# Fitting a helical minibinder to an LD-carboxypeptidase

How does a small protein hold on to a surface where oily side chains lie next to charged ones? It has to cover the hydrocarbon without stranding a charge away from water or a partner. That was the problem posed by this site on the LD-carboxypeptidase of Metamycoplasma hominis. The structures and outcomes that follow were computed, so they are plausible predictions that no experiment has checked.

Target sequence: MIKPIKLSKENGIAIVSLSAGTIGEEFASHQLDLAIKRLNFDFQLNVMIAKNALKGIKVLKENPMLKVEDLNEVFSNVNVRAIICAIGGFDTYKTIPLLLEDENFKNLVLNNPKIFIGYSDSTVNHLMFYRLGLKTFYGHNILCDIAELDKEMLPYTKNSFKWLFDNKTKFEIKPSAYWYEEEMIFQKKHWIYQERNIETLQNMNF

Starting binder, 75 residues: MTIEEIEQKAFRLANTAMDLFEAGEMSSDEFIERLGYASELFSLVFQYEDGEISDEEAREAAEEYMREKGLFGLN

Folding the sequences together gives this model.
Amino acid sequence: MIKPIKLSKENGIAIVSLSAGTIGEEFASHQLDLAIKRLNFDFQLNVMIAKNALKGIKVLKENPMLKVEDLNEVFSNVNVRAIICAIGGFDTYKTIPLLLEDENFKNLVLNNPKIFIGYSDSTVNHLMFYRLGLKTFYGHNILCDIAELDKEMLPYTKNSFKWLFDNKTKFEIKPSAYWYEEEMIFQKKHWIYQERNIETLQNMNF
Amino acid sequence: MTIEEIEQKAFRLANTAMDLFEAGEMSSDEFIERLGYASELFSLVFQYEDGEISDEEAREAAEEYMREKGLFGLN
């Protein structure tokens, strides 16, 4: 399994819409602005927005190739160190065969490994990347976590996100303690991290 | 079925479909259909975990979906 380079100050983070195109809707523009400010201010990251990420719910639902184009774009961009999903939804599975048949995409991932972050519907992307040989991070998205409407980011969210800057890969050694470890995670679990299990793992000390 | 068993089923459906597709033993259309089954089950589990529906609601919807699509015997 290939580990991506850890995040550092002034690195690029790219926002992608691989599931619902909600972040591209006018009613979400305030949350997009908030996310950009928080990623800049709290983590000193340069925010990039994938070419098609803001095309909205209908366009992205009807055109899964736009999501494939965005993944190819962000993996080929030398200034992008991390890729974060805008939100979940239901439509991510429609891109998987297109990505698995794209030899250029597979070569980009193997030759240009990057941090990939998402949860919920992004689970299918995490499984795909695992099969390609890339370690990924099951965690935050933009609309639900980074841009949650509050005065500041929740301390839990902020502290969890800071682990991407940590050389000690705590995300990688906190596998799901859930039941599906016994079947799927025996095959792949050392590569998928689920934040909801952190307290369980922390209580299993020695 | 428990929520955990439903999520395990979704992972098995997706992994098996990816194995068969990469081996050339499944068409692209069939592969998309199988991933759609897995995604529906994942969606119900995540709705429960997010507090949008109850444990009972998620389990009943998942079991009805699996019955409708014939997924109980499918890996």

The binder presented two helices. Helix 1 ran past the target's Thr123, Leu127 and Arg131 to Leu100 and Glu101. Helix 2 lay along the target's Pro97, Ile96 and Tyr93 and reached the loop residues Phe90 and Ser120. A script chose the mutations, all in the binder, and each trial was compared with the baseline, the best design up to that point.

## Helix 2, from Glu101 to Phe90

The first trial was S28D, at a binder serine that grazed the target's Glu101. It came out far behind in the prediction, and the starting design stayed. The model could not place this variant with confidence, perhaps because the new carboxylate would face the like charge of Glu101.

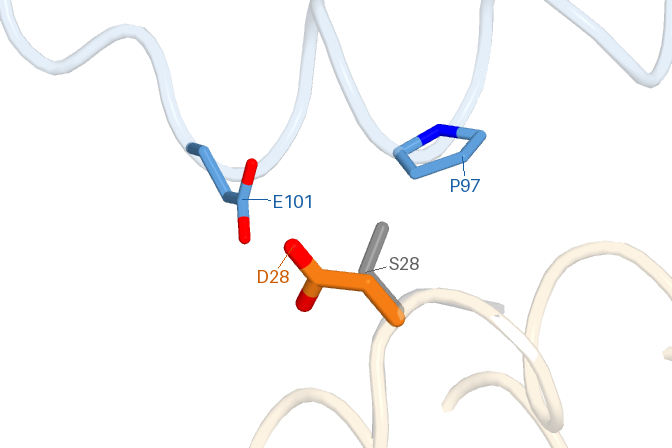
S28D laid onto the earlier design's pose near Pro97 and Glu101, with the old side chain gray, the new one orange and the target's residues blue. The close-ups each come from a single predicted structure, whose polar contacts are dashed; a bond that most other predictions lack is treated as absent in the text.

Next came G36E+S39T. The binder's Gly36 brushed the target's Tyr93, while Ser39 rested against Phe90 and Tyr93. The pair came out ahead and became the baseline. In a shifted pose, Glu36 lay against Tyr93 and Thr39 kept both aromatic partners. Glutamate favors a helix more than glycine does, and threonine offers the rings a methyl group, so either change could have helped.

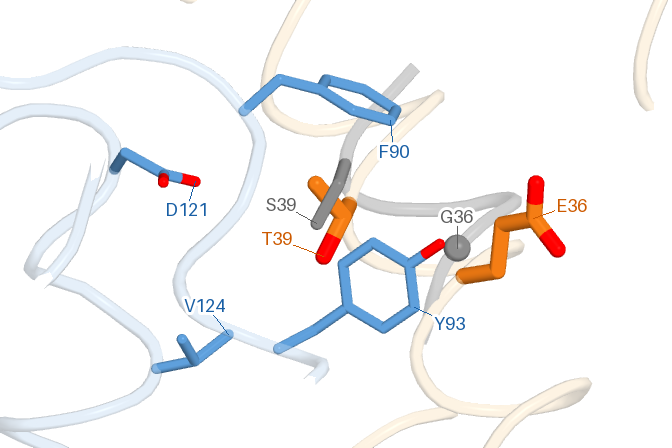
G36E+S39T beside the target's Phe90, Tyr93, Asp121 and Val124.

E40I replaced a binder glutamate that touched the target's Phe90. The prediction came out about level, and the mutation was dropped. Ile40 found no lasting partner. As the pose moved, the binder's Met18 gained the target's Met128, and its Asn15 lost Leu127. The glutamate's contact was apparently dispensable.

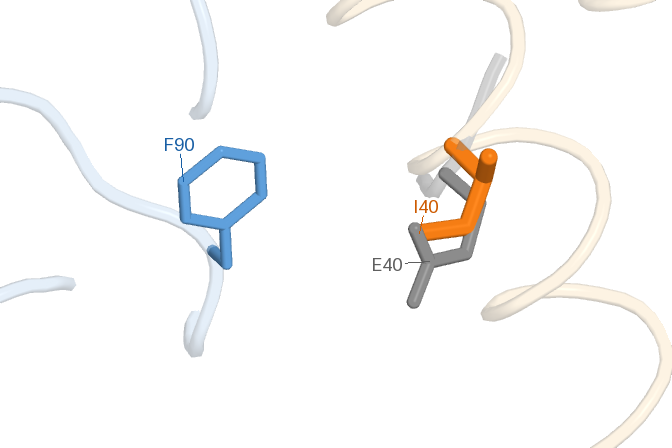
E40I near the target's Phe90.

## Helix 1 beside Arg131

In E7F+E22D, the binder's Glu7 had no regular partner, while Glu22 formed a salt bridge with the target's Arg131. This variant came out roughly even, leaving the baseline in place. Asp22 kept the bridge, Phe7 reached the target's Tyr178, and the binder's Phe11 slid from Thr123 to Leu127. The shorter acid seemed adequate, and the added aromatic contact brought no evident net gain.

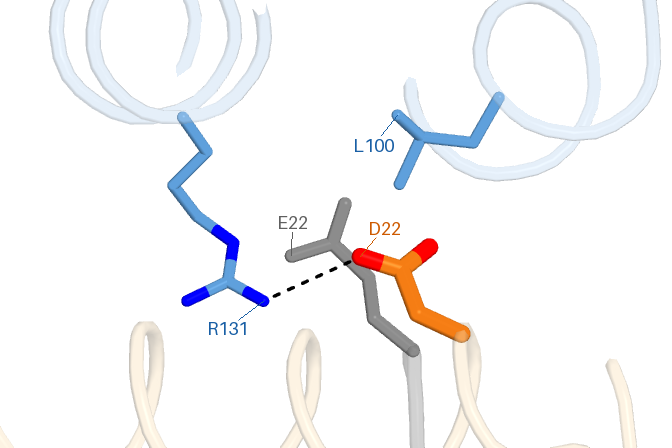
E22D with the target's Leu100 and Arg131.

## Along Tyr93 and Pro97

T39F+L41F changed the binder threonine lying against the target's Phe90 and Tyr93, along with a leucine that had no stable target contact. The prediction put it far behind, and it was discarded. No reliable binding arrangement emerged. A ring at position 39 may have been too large, though Phe41 could also have disturbed the binder's fold.

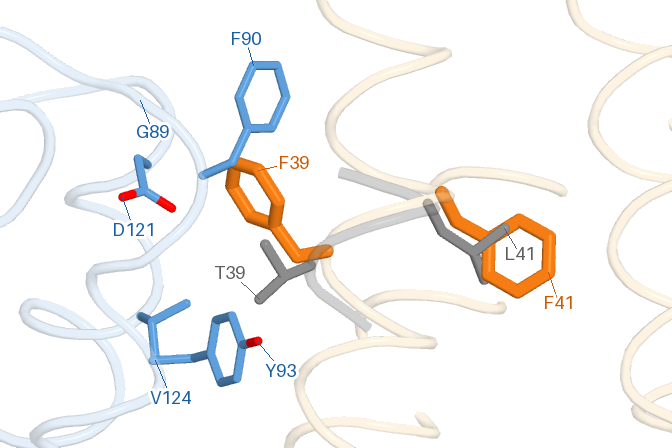
T39F+L41F with the target's Gly89, Phe90, Tyr93, Asp121 and Val124.

I32L altered a binder isoleucine that, in this baseline, touched only the target's Pro97. It came out ahead in the prediction and was carried forward. With the pose adjusted, Leu32 met Tyr93 and Lys94 as well as Pro97. These side chains are isomers, so shape was the likely cause: leucine branches farther from the backbone, which suits a helix and probably let it spread across this patch.

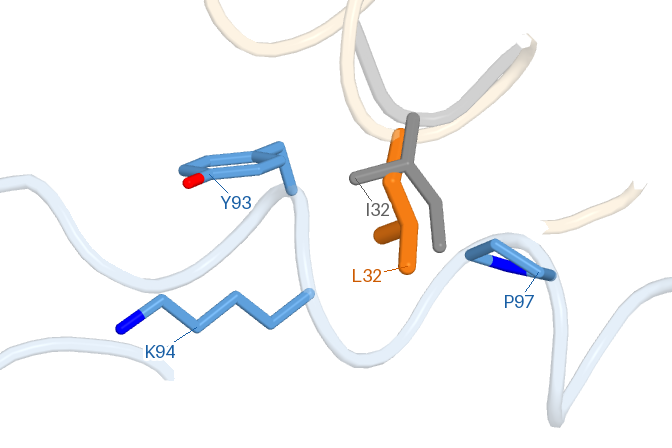
I32L against the target's Tyr93, Lys94 and Pro97.

## Between Pro97 and Leu127

M18L+F31L involved both binder helices. Met18 lay against the target's Leu127 and Arg131, and Phe31 covered Ile96, Pro97 and Leu100. Together the mutations came out ahead, giving a new baseline. Leu18 kept the methionine's partners, while Leu31 retained only Pro97 in the shifted pose. The contacts do not explain the gain. Compact side chains may have let the helices settle better, but neither mutation was tried alone.

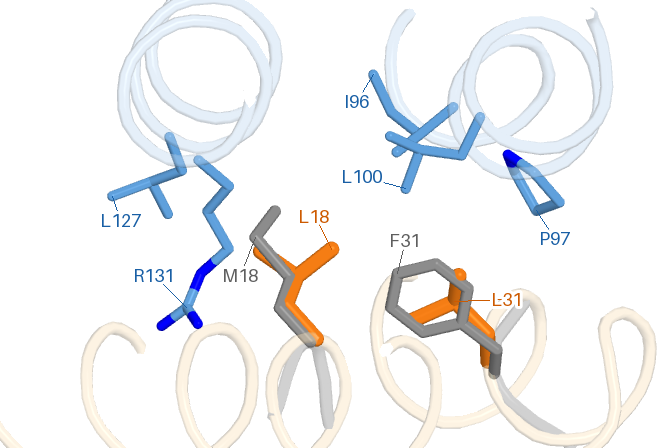
M18L+F31L, with the old binder laid onto the new pose, beside the target's Ile96, Pro97, Leu100, Leu127 and Arg131.

E7S+F11K paired a change at the binder's unengaged Glu7 with one at Phe11, which sat on the target's Thr123 and Leu127. The variant fell far behind the baseline in the prediction and was set aside. Ser7 remained unengaged, Lys11 turned to the target's Trp179, and the binder's Leu18 also lost Leu127. Uncovering that hydrophobic patch was the likeliest cost.

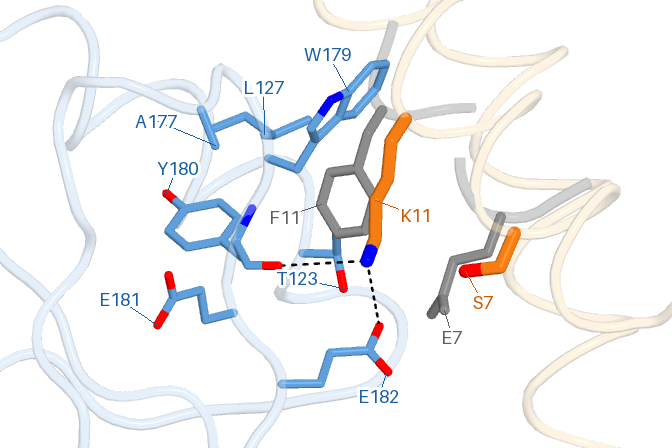
E7S+F11K with the target's Thr123, Leu127 and the stretch around Trp179.

## Tyr93 and the edges of the site

E36T replaced the binder glutamate resting on the target's Tyr93. On its own, this mutation came out far behind, so Glu36 stayed. Thr36 still touched Tyr93, although the pose moved. Threonine, like the original glycine, is a poorer helix former and lacks glutamate's long stem, and either shortcoming might matter beside this ring.

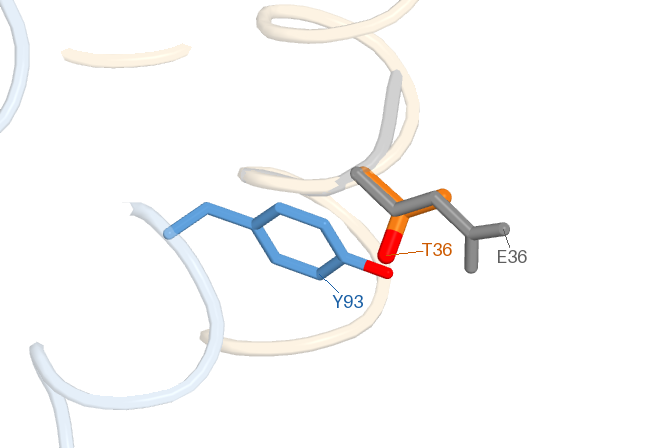
E36T beside the target's Tyr93, with the old binder laid onto the new pose.

F21L+E40K changed the binder's Phe21, which contacted the target's Leu100 and Glu101, and Glu40, which by now had no consistent partner. It landed far behind in the prediction and was not kept. Leu21 only skimmed Leu100, and Lys40 engaged nothing steadily. Leucine probably lacked the ring's reach, though the charge reversal may have contributed.

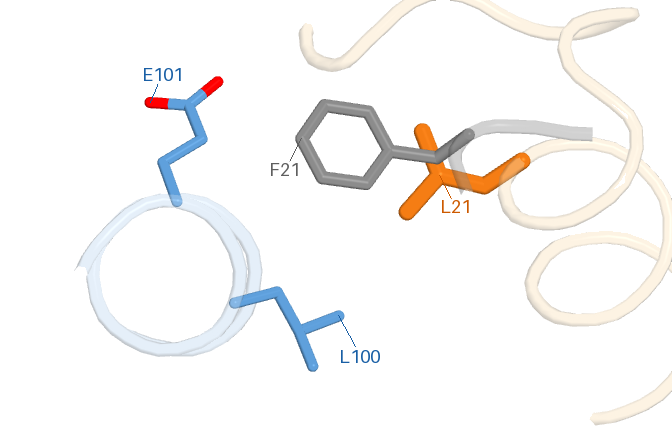
F21L near the target's Leu100 and Glu101.

E49A+D50I removed two helix 2 acids, neither in sustained contact with the target. The result came out far behind, and the baseline held. Ala49 grazed the target's Glu199, while Ile50 had no steady partner. Elsewhere, the binder's Phe21 and Ser28 gained Pro97 and its Phe46 gained Tyr119. However, its Leu18 lost Leu127, Thr39 lost Tyr93, and Ser28 lost a hydrogen bond it had been making to Glu101. The acids may have helped position the binder indirectly.

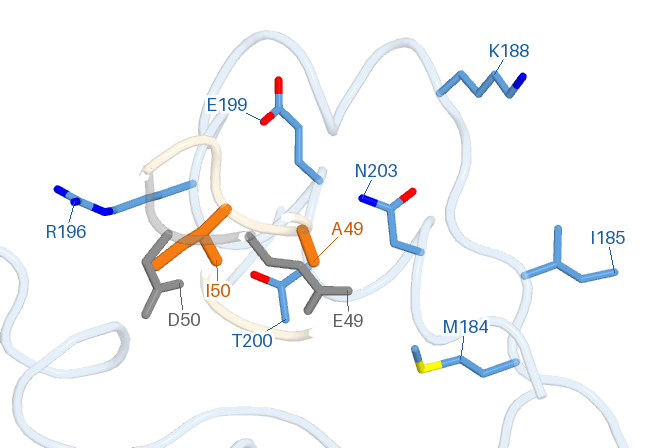
E49A+D50I near target residues including Lys188, Arg196 and Glu199.

## Around Arg131, Thr123 and Val124

N15G removed the side chain of a binder asparagine that hydrogen-bonded to the target's Arg131 through both side chain and backbone. It came out neither ahead nor behind, and Asn15 was retained. Gly15 preserved the backbone bond, and a shift brought the binder's Leu35 onto the target's Val124. The side-chain bond was probably worth little, or the new contact offset its loss.

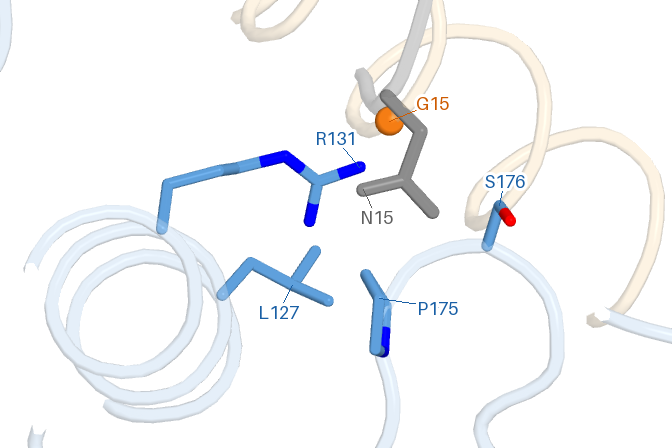
N15G with the target's Leu127, Arg131, Pro175 and Ser176.

In F11Y+T39I, the binder's Phe11 started on the target's Thr123 and Leu127, and Thr39 on Phe90 and Tyr93. The prediction left this pair far behind, and neither change was adopted. Both new residues kept those partners. Ile39 also reached the target's Asp121 and Val124, and the binder's Phe21 gained Pro97. More contact was therefore no guarantee of a better design. Isoleucine may have crowded the charged Asp121, or the tyrosine hydroxyl may have been poorly accommodated.

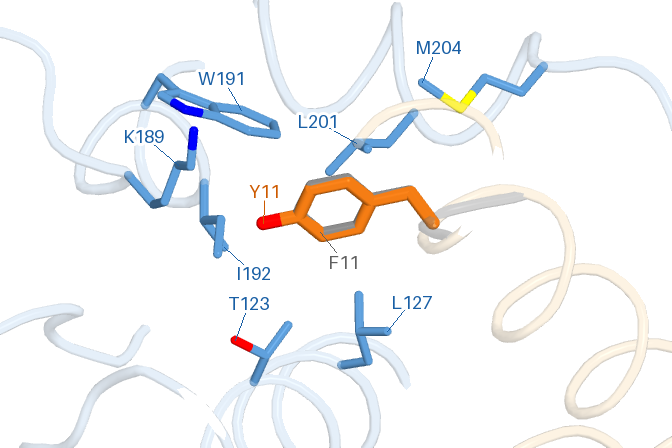
F11Y, with the old binder laid onto the new pose, among target residues including Thr123, Leu127 and Trp191.

## Around Ile96, Pro97 and Leu100

S28V+L35F changed the binder serine hydrogen-bonded to the target's Glu101 and the leucine lying on Tyr93 and Ile96. It came out far behind and was abandoned. Val28 touched Pro97 instead, Phe35 added Val124, and the binder's Phe11 slipped off Leu127. Valine, like the earlier aspartate, could not supply serine's hydroxyl, and the larger ring may have displaced the binder too.

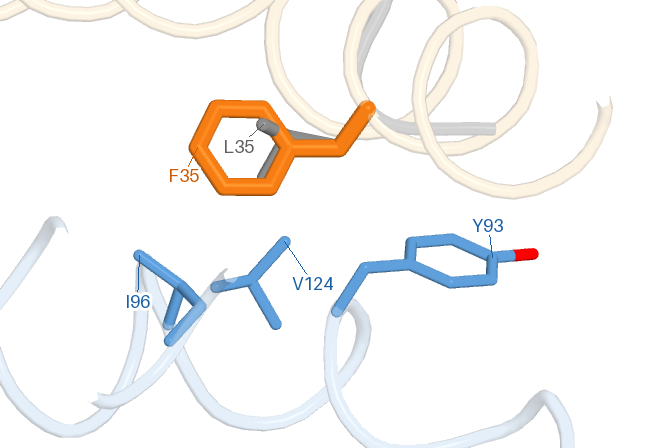
L35F beside the target's Tyr93, Ile96 and Val124, with the old binder laid onto the new pose.

E7K+L31Y altered the binder's Glu7, still without a regular partner, and Leu31, which sat on the target's Pro97. This combination trailed far behind in the prediction and was dropped. The model found no trustworthy placement. Phenylalanine had been accommodated at position 31 earlier, so a hydroxyl in these oily surroundings was a more plausible culprit than the ring alone. An effect of Lys7 could not be excluded.

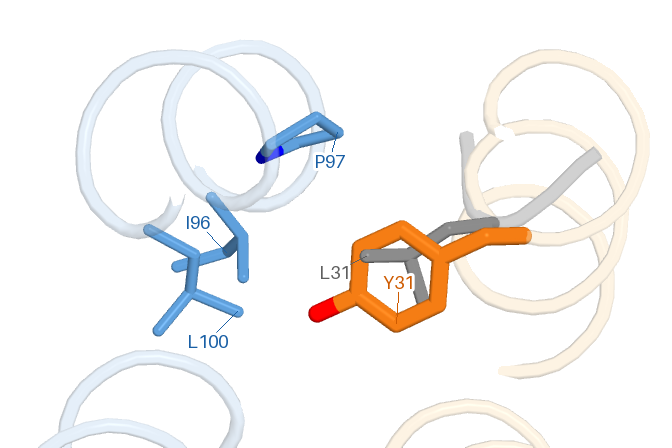
L31Y laid onto the earlier design's pose, near the target's Ile96, Pro97 and Leu100.

F21L+L32K changed the binder's Phe21, on the target's Leu100 and Glu101, and Leu32, on Tyr93, Lys94 and Pro97. Far behind was where it came out, and the baseline stood. The binder adopted a different pose, with Leu21 on Pro97 and Lys32 touching only Tyr93. Besides losing the ring's coverage, it may have suffered repulsion between Lys32 and the target's Lys94.

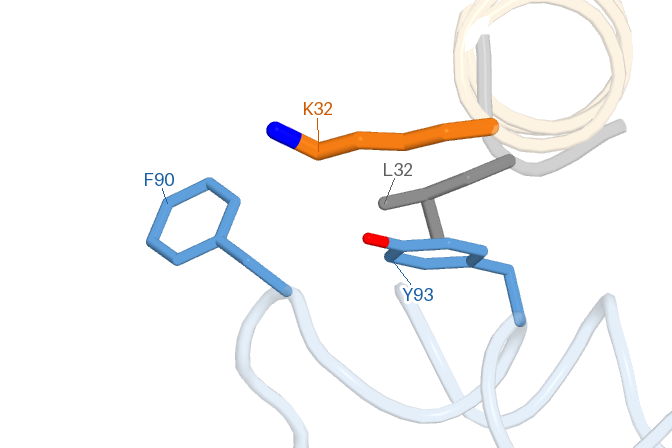
L32K with the target's Phe90 and Tyr93, the old binder laid onto the new pose.

E4D+L18D shortened a binder glutamate with no lasting target contact and replaced the leucine touching the target's Leu127 and Arg131. The variant came out far behind in the prediction and was not retained. Its position on the target was uncertain. Aspartate might seem a natural partner for Arg131, but at position 18 it probably forced a charge against Leu127, where methionine and leucine had both fitted.

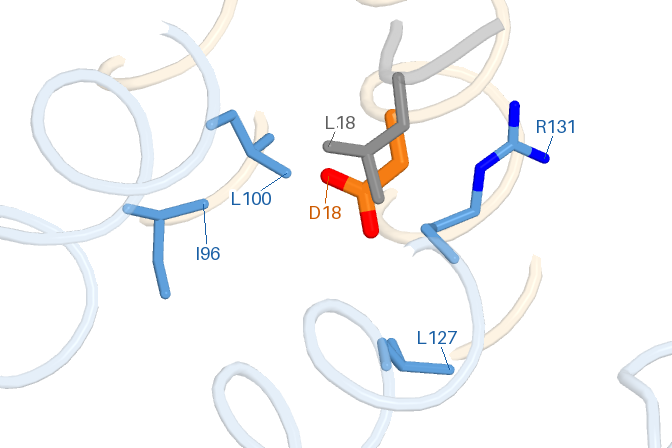
L18D among the target's Ile96, Leu100, Leu127 and Arg131.

## The whole interface

The best design overall combined G36E+S39T, I32L and M18L+F31L. It came out far ahead of the starting binder in the prediction, with a confidently modelled interface.

Final binder: MTIEEIEQKAFRLANTALDLFEAGEMSSDELLERLEYATELFSLVFQYEDGEISDEEAREAAEEYMREKGLFGLN

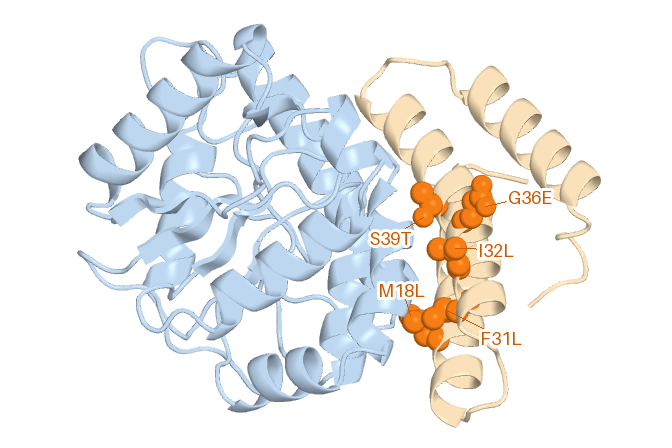
The final complex, with the target pale blue, the binder pale orange and the side chains that differ from the start as orange spheres.

On helix 2, the predictions favor leucines at binder positions 31, 32 and 35, covering the target's Tyr93, Ile96 and Pro97. They favor the long Glu36 beside Tyr93, the small Thr39 against Phe90 and Tyr93, and Ser28 as a hydrogen-bond donor to Glu101. The binder's Phe42, Ser43 and Phe46 met the target's Thr123, Phe90 and Ser120, respectively, but were never varied.

On helix 1, they favor nonpolar Phe11 and Leu18 over the target's Leu127, and the ring of Phe21 beside Leu100 and Glu101. The binder's Asp19 and Glu22 supplied salt bridges to the target's Arg131. Aspartate at position 22 and glycine at 15 appeared tolerable, as did isoleucine at 40 on helix 2.

The clearest things to avoid, each tested alone, are aspartate at binder position 28 and threonine at 36. Paired mutations also argue, less decisively, against charges at 11, 18 and 32, tyrosine at 11 or 31, leucine at 21, extra bulk at 35 and 39, and removing the acids at 49 and 50. Overall, the predictions favor closely fitted hydrophobic side chains in the center, with polar partners for the target's Glu101 and Arg131 at the rim.